Student: The target is a DUF1232 domain-containing protein from a Deltaproteobacteria bacterium.

Target sequence: MAELKVTFKLSDRDVKHLRSIMRKTSYQAKAQDQDSIIKATRAISAEVRNFKPPQYVLERVLRLETLVQMVEDKAYALPTPLRQKVLSALCYFTHPEDLIQDTIPGLGFLDDAIMIELITRELKHELAAYQEFRRFRERAEQRPWTQVGQVSLDRKLSERRRQLRAKVEQKNARDAERASEGSRLLRIW

Starting binder: DKEKEKEVEISVDAFLAFRYIRLVRRLRRSKSKSGKTREELLKELEEEFEKAIKELLEFAKKQEES

Computed backbone of the complex, before any changes:
Amino acid sequence: MAELKVTFKLSDRDVKHLRSIMRKTSYQAKAQDQDSIIKATRAISAEVRNFKPPQYVLERVLRLETLVQMVEDKAYALPTPLRQKVLSALCYFTHPEDLIQDTIPGLGFLDDAIMIELITRELKHELAAYQEFRRFRERAEQRPWTQVGQVSLDRKLSERRRQLRAKVEQKNARDAERASEGSRLLRIW
Amino acid sequence: DKEKEKEVEISVDAFLAFRYIRLVRRLRRSKSKSGKTREELLKELEEEFEKAIKELLEFAKKQEES
């Protein structure tokens, strides 16, 4: 299916407002128990699946579930700053509409769409790295004859985790540098 | 001199997907208060989602015309 896209032009005031919303959401997420955010996300995911949604909705539900897995995965051991970033996103994605509506007059109901896009962009590298980590672990676990026991598996997983995080840091640093140089890349965090 | 205006391109599918998710959350809260049946909740979801689609498509159409 061809994806329809809409382009918005944002003033400095609009950007400041969107960043303010993200700061409020992050504060709310930090004030909540992590397990409460995870439970709420899983409950929404289950309810949405029960309505048998269109494929493009199901794809986003799957992304929410992957983010929950990333936060909980002890082998991936997500560092606290990144964990809080993901929990903030889950809070924003799963809050009822009436709790997040702090609309900009010129944008109306569409500032939510912009926030969703910006948050998704800033998490894309983290999500991709985690999905690659899971694929690597799955492949490594399916080939016991090529491994020298549990200690070797733990070492391989730790090394792969380190490599993937270094790549994410590089990609995020490149994105931040482009934003600093006055590029069109907008950062919400 | 610094650039004042930034452009953001959004996916309609992504927005509508999260709108759907938010509507389900709102309807769950309504169900716990009102005792509505599943069929009533599905009807409300479909109506509100169709409304959201129409509003977004009208905005996109106007933006292309300008």

All structures and binding effects here are computed predictions, not laboratory measurements.

The first round makes binder edits Y20R and R26Y. Y20 lies against target V48, F51, P53, P54 and V57, while R26 pairs with target E97. What happens?

Tutor: Computed binding goes down, so the starting binder remains the parent sequence, the best design so far. R20 keeps only target P54, and Y26 has no lasting partner. Losing either the aromatic cover on a hydrophobic patch or the salt bridge could be responsible.

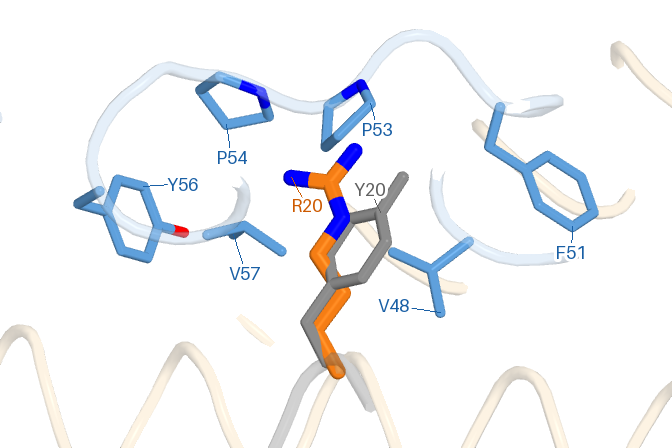
Y20R near target V48, F51, P53, P54 and V57, with the old side chain gray, the new one orange and target residues blue. Throughout, dashed lines are the polar contacts of just the one model drawn; the text goes by what most predictions agree on, which may be fewer bonds.

Student: What about L16F with F49M? L16 grazes target Y56, and F49 rests against it.

Tutor: Computed binding holds level, and neither edit is kept. F16 now presses on that tyrosine while M49 hardly reaches it, so gain and loss may cancel.

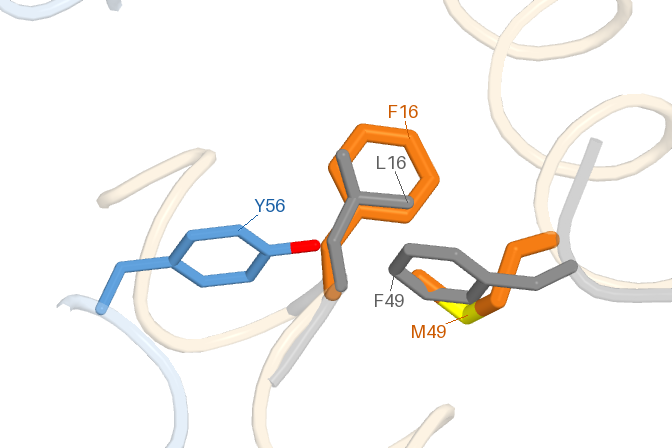
L16F and F49M beside target Y56.

Student: And I10V with A14E? I10, on the binder's strand, touches target V6, F8, A113, I114 and E117; A14 just reaches target R60.

Tutor: Predicted binding is similar, so the parent sequence stays. V10 keeps its backbone hydrogen bond to target V6 but loses the packing there. E14 forms salt bridges with target R60 and R63, perhaps offset by those lost at target E97.

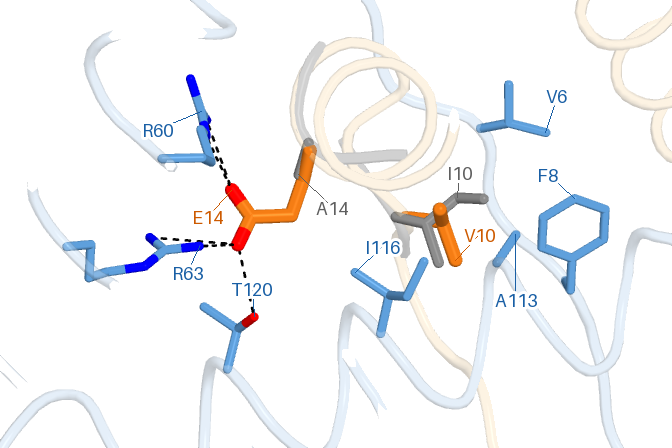
I10V and A14E with target V6, F8, R60, R63 and T120.

Student: Next come L42P and E55K. L42 leans on target F51, and E55 on target F109.

Tutor: Computed binding barely moves, and both are dropped. P42 loses its contact, while K55 still meets target F109, suggesting that charge matters little there. Proline usually strains a helix; the contacts don't explain its tolerance here.

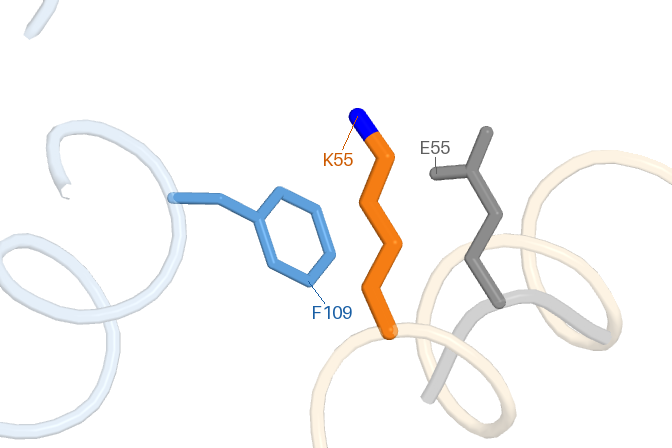
E55K beside target F109.

Student: How do A14S and Q63T fare? A14 skims target R60, and Q63 hydrogen-bonds to the backbone of target T7.

Tutor: This is a comparable predicted binder, and the parent sequence stands. S14 makes only glancing contacts, and T63 swaps the hydrogen bond for packing against target F8, apparently an even trade.

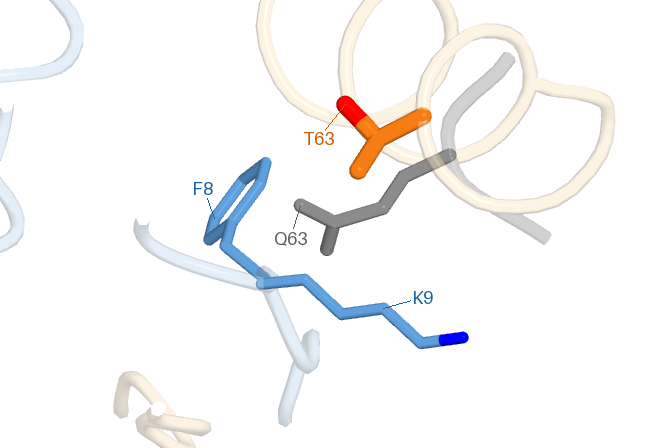
Q63T near target F8 and K9, with the old binder overlaid on the new pose.

Student: What of I10H and L16V? I10 sits among target V6, F8, A113, I114 and E117, and L16 brushes target Y56.

Tutor: They make a poorer predicted binder and are discarded. H10 hydrogen-bonds to target A113 and E117 but stops packing against V6 and I114, while binder V16 meets target Y56. This largely nonpolar site probably prefers an aliphatic residue to histidine, though the edits aren't separated.

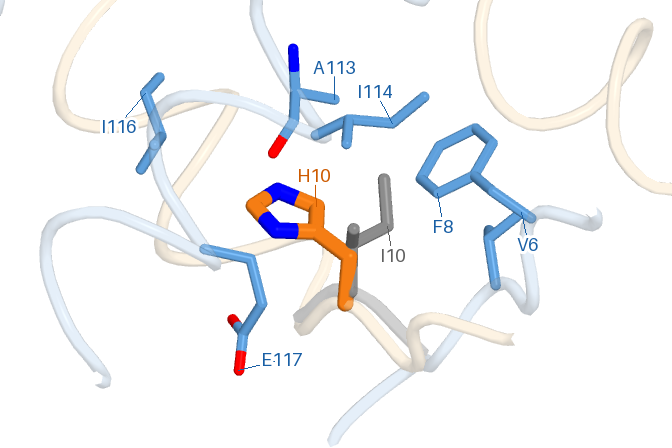
I10H among target V6, F8, A113, I114 and E117.

Student: Then R28K and A60W? R28 forms a salt bridge with target E47, and A60 touches target V6.

Tutor: Computed binding stays about the same, so neither carries forward. K28 keeps the contact without the bridge, and W60 also reaches target F8. The extra packing may just balance lost charge pairs.

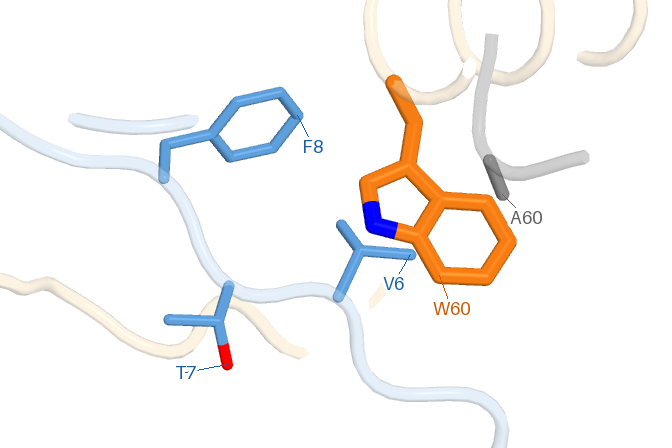
A60W beside target V6, T7 and F8.

Student: How about E9D and R29K? E9 pairs with target K5, and R29 rests on target P96.

Tutor: Predicted binding is essentially unchanged, and the parent sequence remains. The shorter D9 hydrogen-bonds to target T7 instead, and K29 has no stable contact. Neither original interaction seems essential.

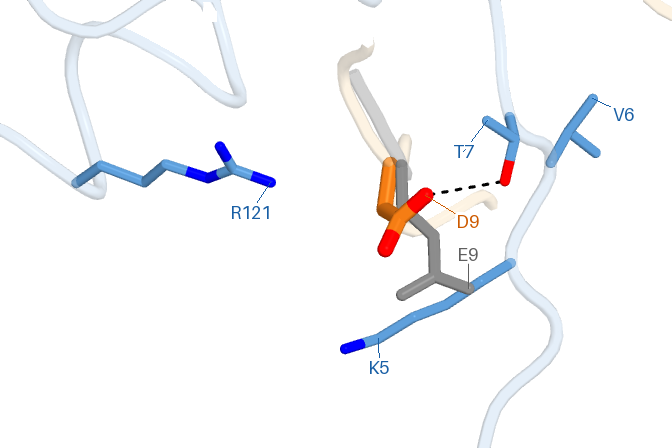
E9D with target K5, T7 and R121.

Student: And E5S with V8Y? E5 touches target K9, while V8 nestles against target L10, I114, E117 and L118.

Tutor: Computed binding is steady, and the edits are left behind. S5 makes only faint contacts. Y8 now lies against target F8, L10, R184 and L186. Its backbone bond to target F8 survives, which may explain the tolerance.

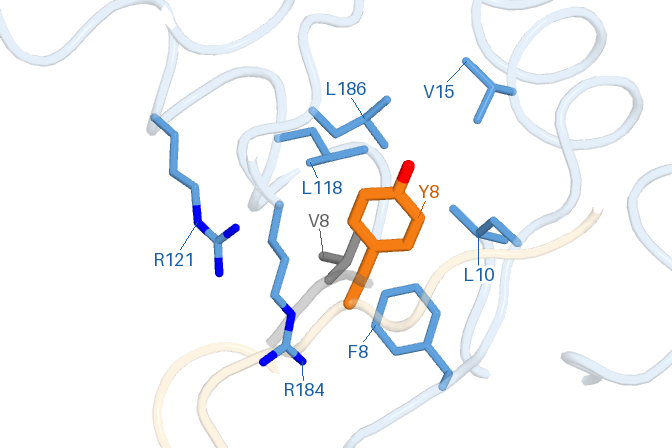
V8Y among target F8, L10, L118, R184 and L186.

Student: What do K6Y and A17L do? K6 bonds backbone to backbone with target L10 and touches L186; A17 sits against target Y56, V57 and R60.

Tutor: Computed binding goes down sharply, and both are rejected. The complex can't be modelled reliably, so the new contacts are unknown. Leucine may overcrowd a spot sized for alanine, but K6Y could also contribute.

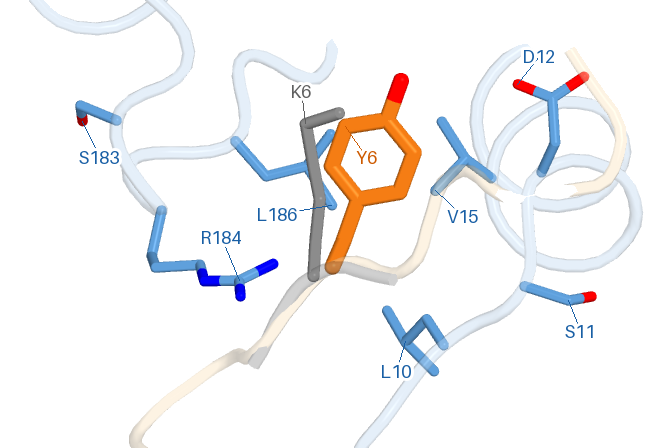
K6Y near target L10, V15 and L186.

Student: Next are L42K and E64A. L42 contacts target F51, and E64 has no regular partner on the target.

Tutor: Computed binding goes up, and both enter the parent sequence. K42 still lies against target F51 and adds a hydrogen bond to its backbone, while A64 stays uninvolved. Lysine's nonpolar stem and polar tip plausibly suit this spot, though neither edit is tested alone.

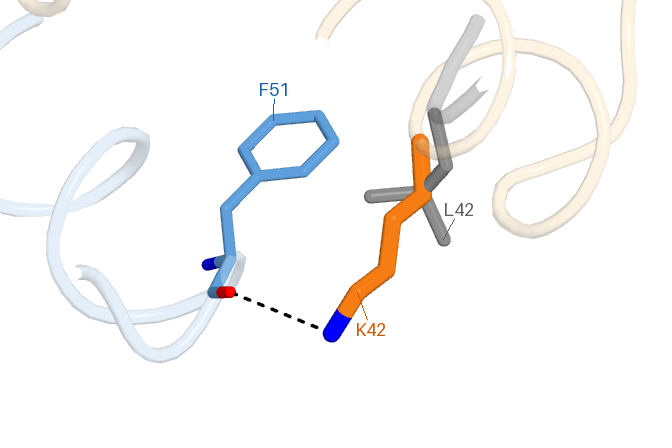
L42K beside target F51.

Student: On that parent sequence, what about E5L and E9N? E5 touches target K9; E9 touches target K5 and hydrogen-bonds through its backbone to target R121.

Tutor: Predicted binding hardly changes, so neither is adopted. L5 adds contact with target S11. N9 trades target K5 for T7 and keeps the backbone bond, which likely depends little on the side chain.

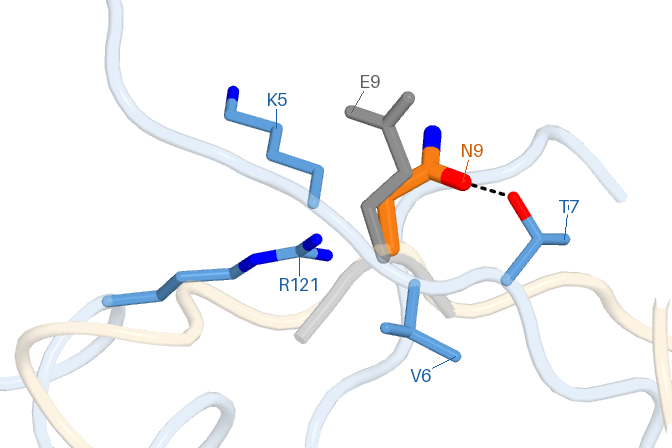
E9N with target K5, T7 and R121.

Student: And E7L with V24Y? E7 lies along target T7 and K9, and V24 against target E47, V48 and F51.

Tutor: The result is a poorer predicted binder, leaving the parent sequence in place. L7 gains backbone bonds to target R184 and L186, and Y24 keeps the same neighbours. The binder's strand loses packing with target V6 and L118, so it may sit less well, or tyrosine may be too bulky.

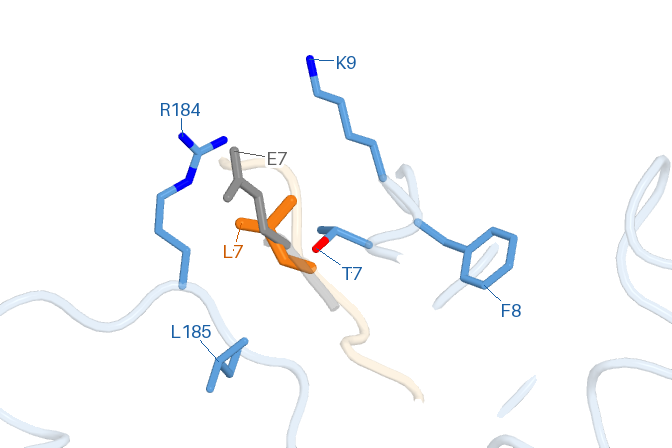
E7L near target T7, K9 and R184.

Student: What follows from R22Y and F49M? R22 hydrogen-bonds to the backbone of target Y92 and F93 and pairs with D112; F49 meets target Y56.

Tutor: Computed binding is about level, and neither stays. Y22 gives up that network to rest on target E97, and M49 only grazes target Y56. The contacts don't explain why this costs so little.

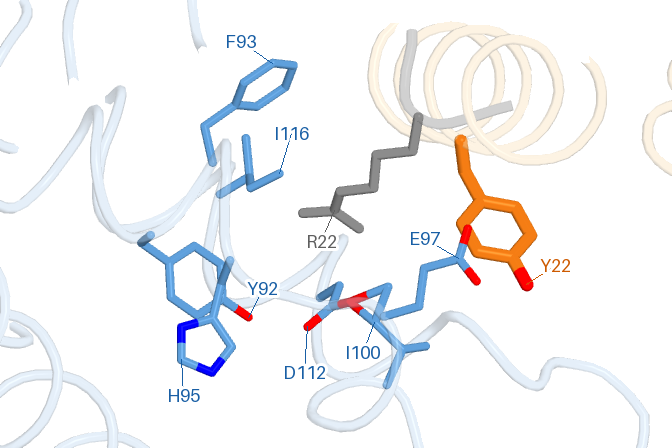
R22Y among target Y92, F93, E97 and D112.

Student: How about R25M and L41M? R25 touches target I44 and P96 and hydrogen-bonds to the backbone of T94; L41 scarcely reaches target F51.

Tutor: This is a better predicted binder and becomes the parent sequence. M25 settles against target I44 and T94, and M41 against target F51. Flexible, nonpolar methionine probably fits these surfaces well, though the gain belongs to the pair.

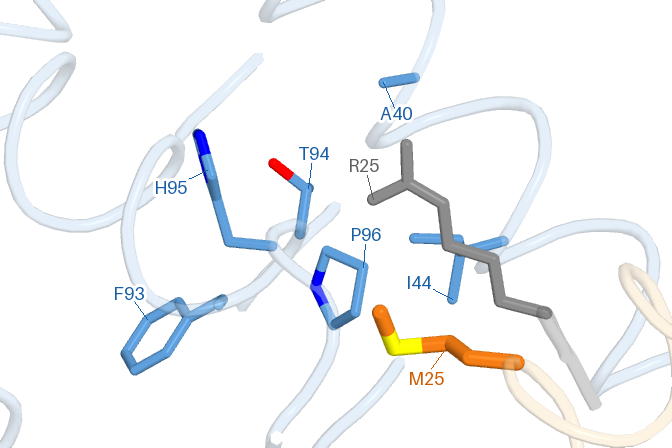
R25M near target I44, T94 and P96.

Student: And F18R with Y20R? F18 contacts target R60 and I116, while Y20 covers target V48, P53, P54 and V57.

Tutor: Computed binding goes down, so both are set aside. R18 gains a salt bridge with target D112, but binder R22 loses its bonds to target Y92 and F93. R20 lets go of target V48 and P53. Both rounds containing Y20R fare worse, suggesting that the ring matters, although it is never replaced alone.

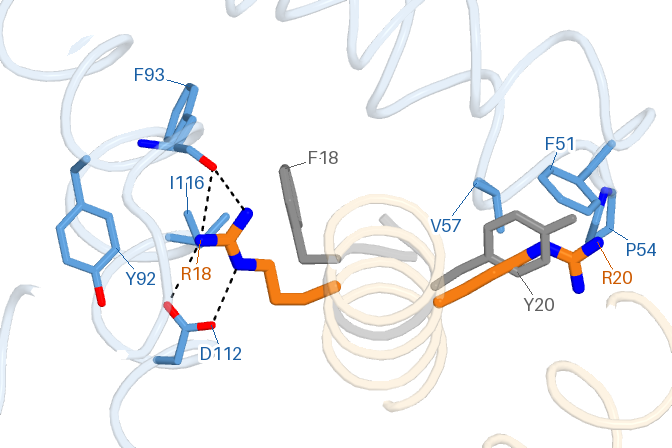
F18R and Y20R with target P54, V57, F93, D112 and I116.

Student: Which design comes out best overall?

Tutor: The one carrying R25M, L41M, L42K and E64A. It is a far better predicted binder than the start, with a confidently modelled interface.

Final sequence: DKEKEKEVEISVDAFLAFRYIRLVMRLRRSKSKSGKTREEMKKELEEEFEKAIKELLEFAKKQAES

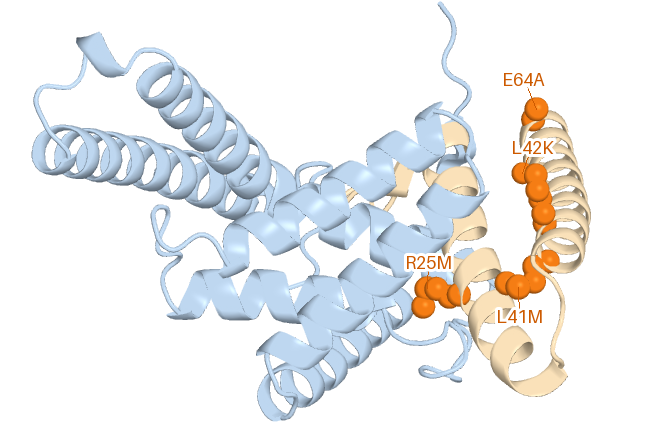
The final complex, with the target pale blue, the binder pale orange and side chains that differ from the start as orange spheres.

Student: So what does this target want from a binder?

Tutor: The predictions favor backbone pairing of binder positions 6, 8, 10 and 12 with target L10, F8, V6 and L4, with isoleucine or valine at 10. Along the binder's first helix, they favor a small A17, aromatic F18 and Y20, and aliphatic I21 and V24. Methionine at 25 suits target I44, while methionine at 41 and lysine at 42 engage target F51.

Several salt bridges appear dispensable, and new ones don't guarantee better computed binding. Since the edits come in pairs, the cautions are inferences: avoid histidine at 10, arginine at 18 or 20, and extra bulk at 17 or 24, and treat K6Y, E7L and R26Y warily.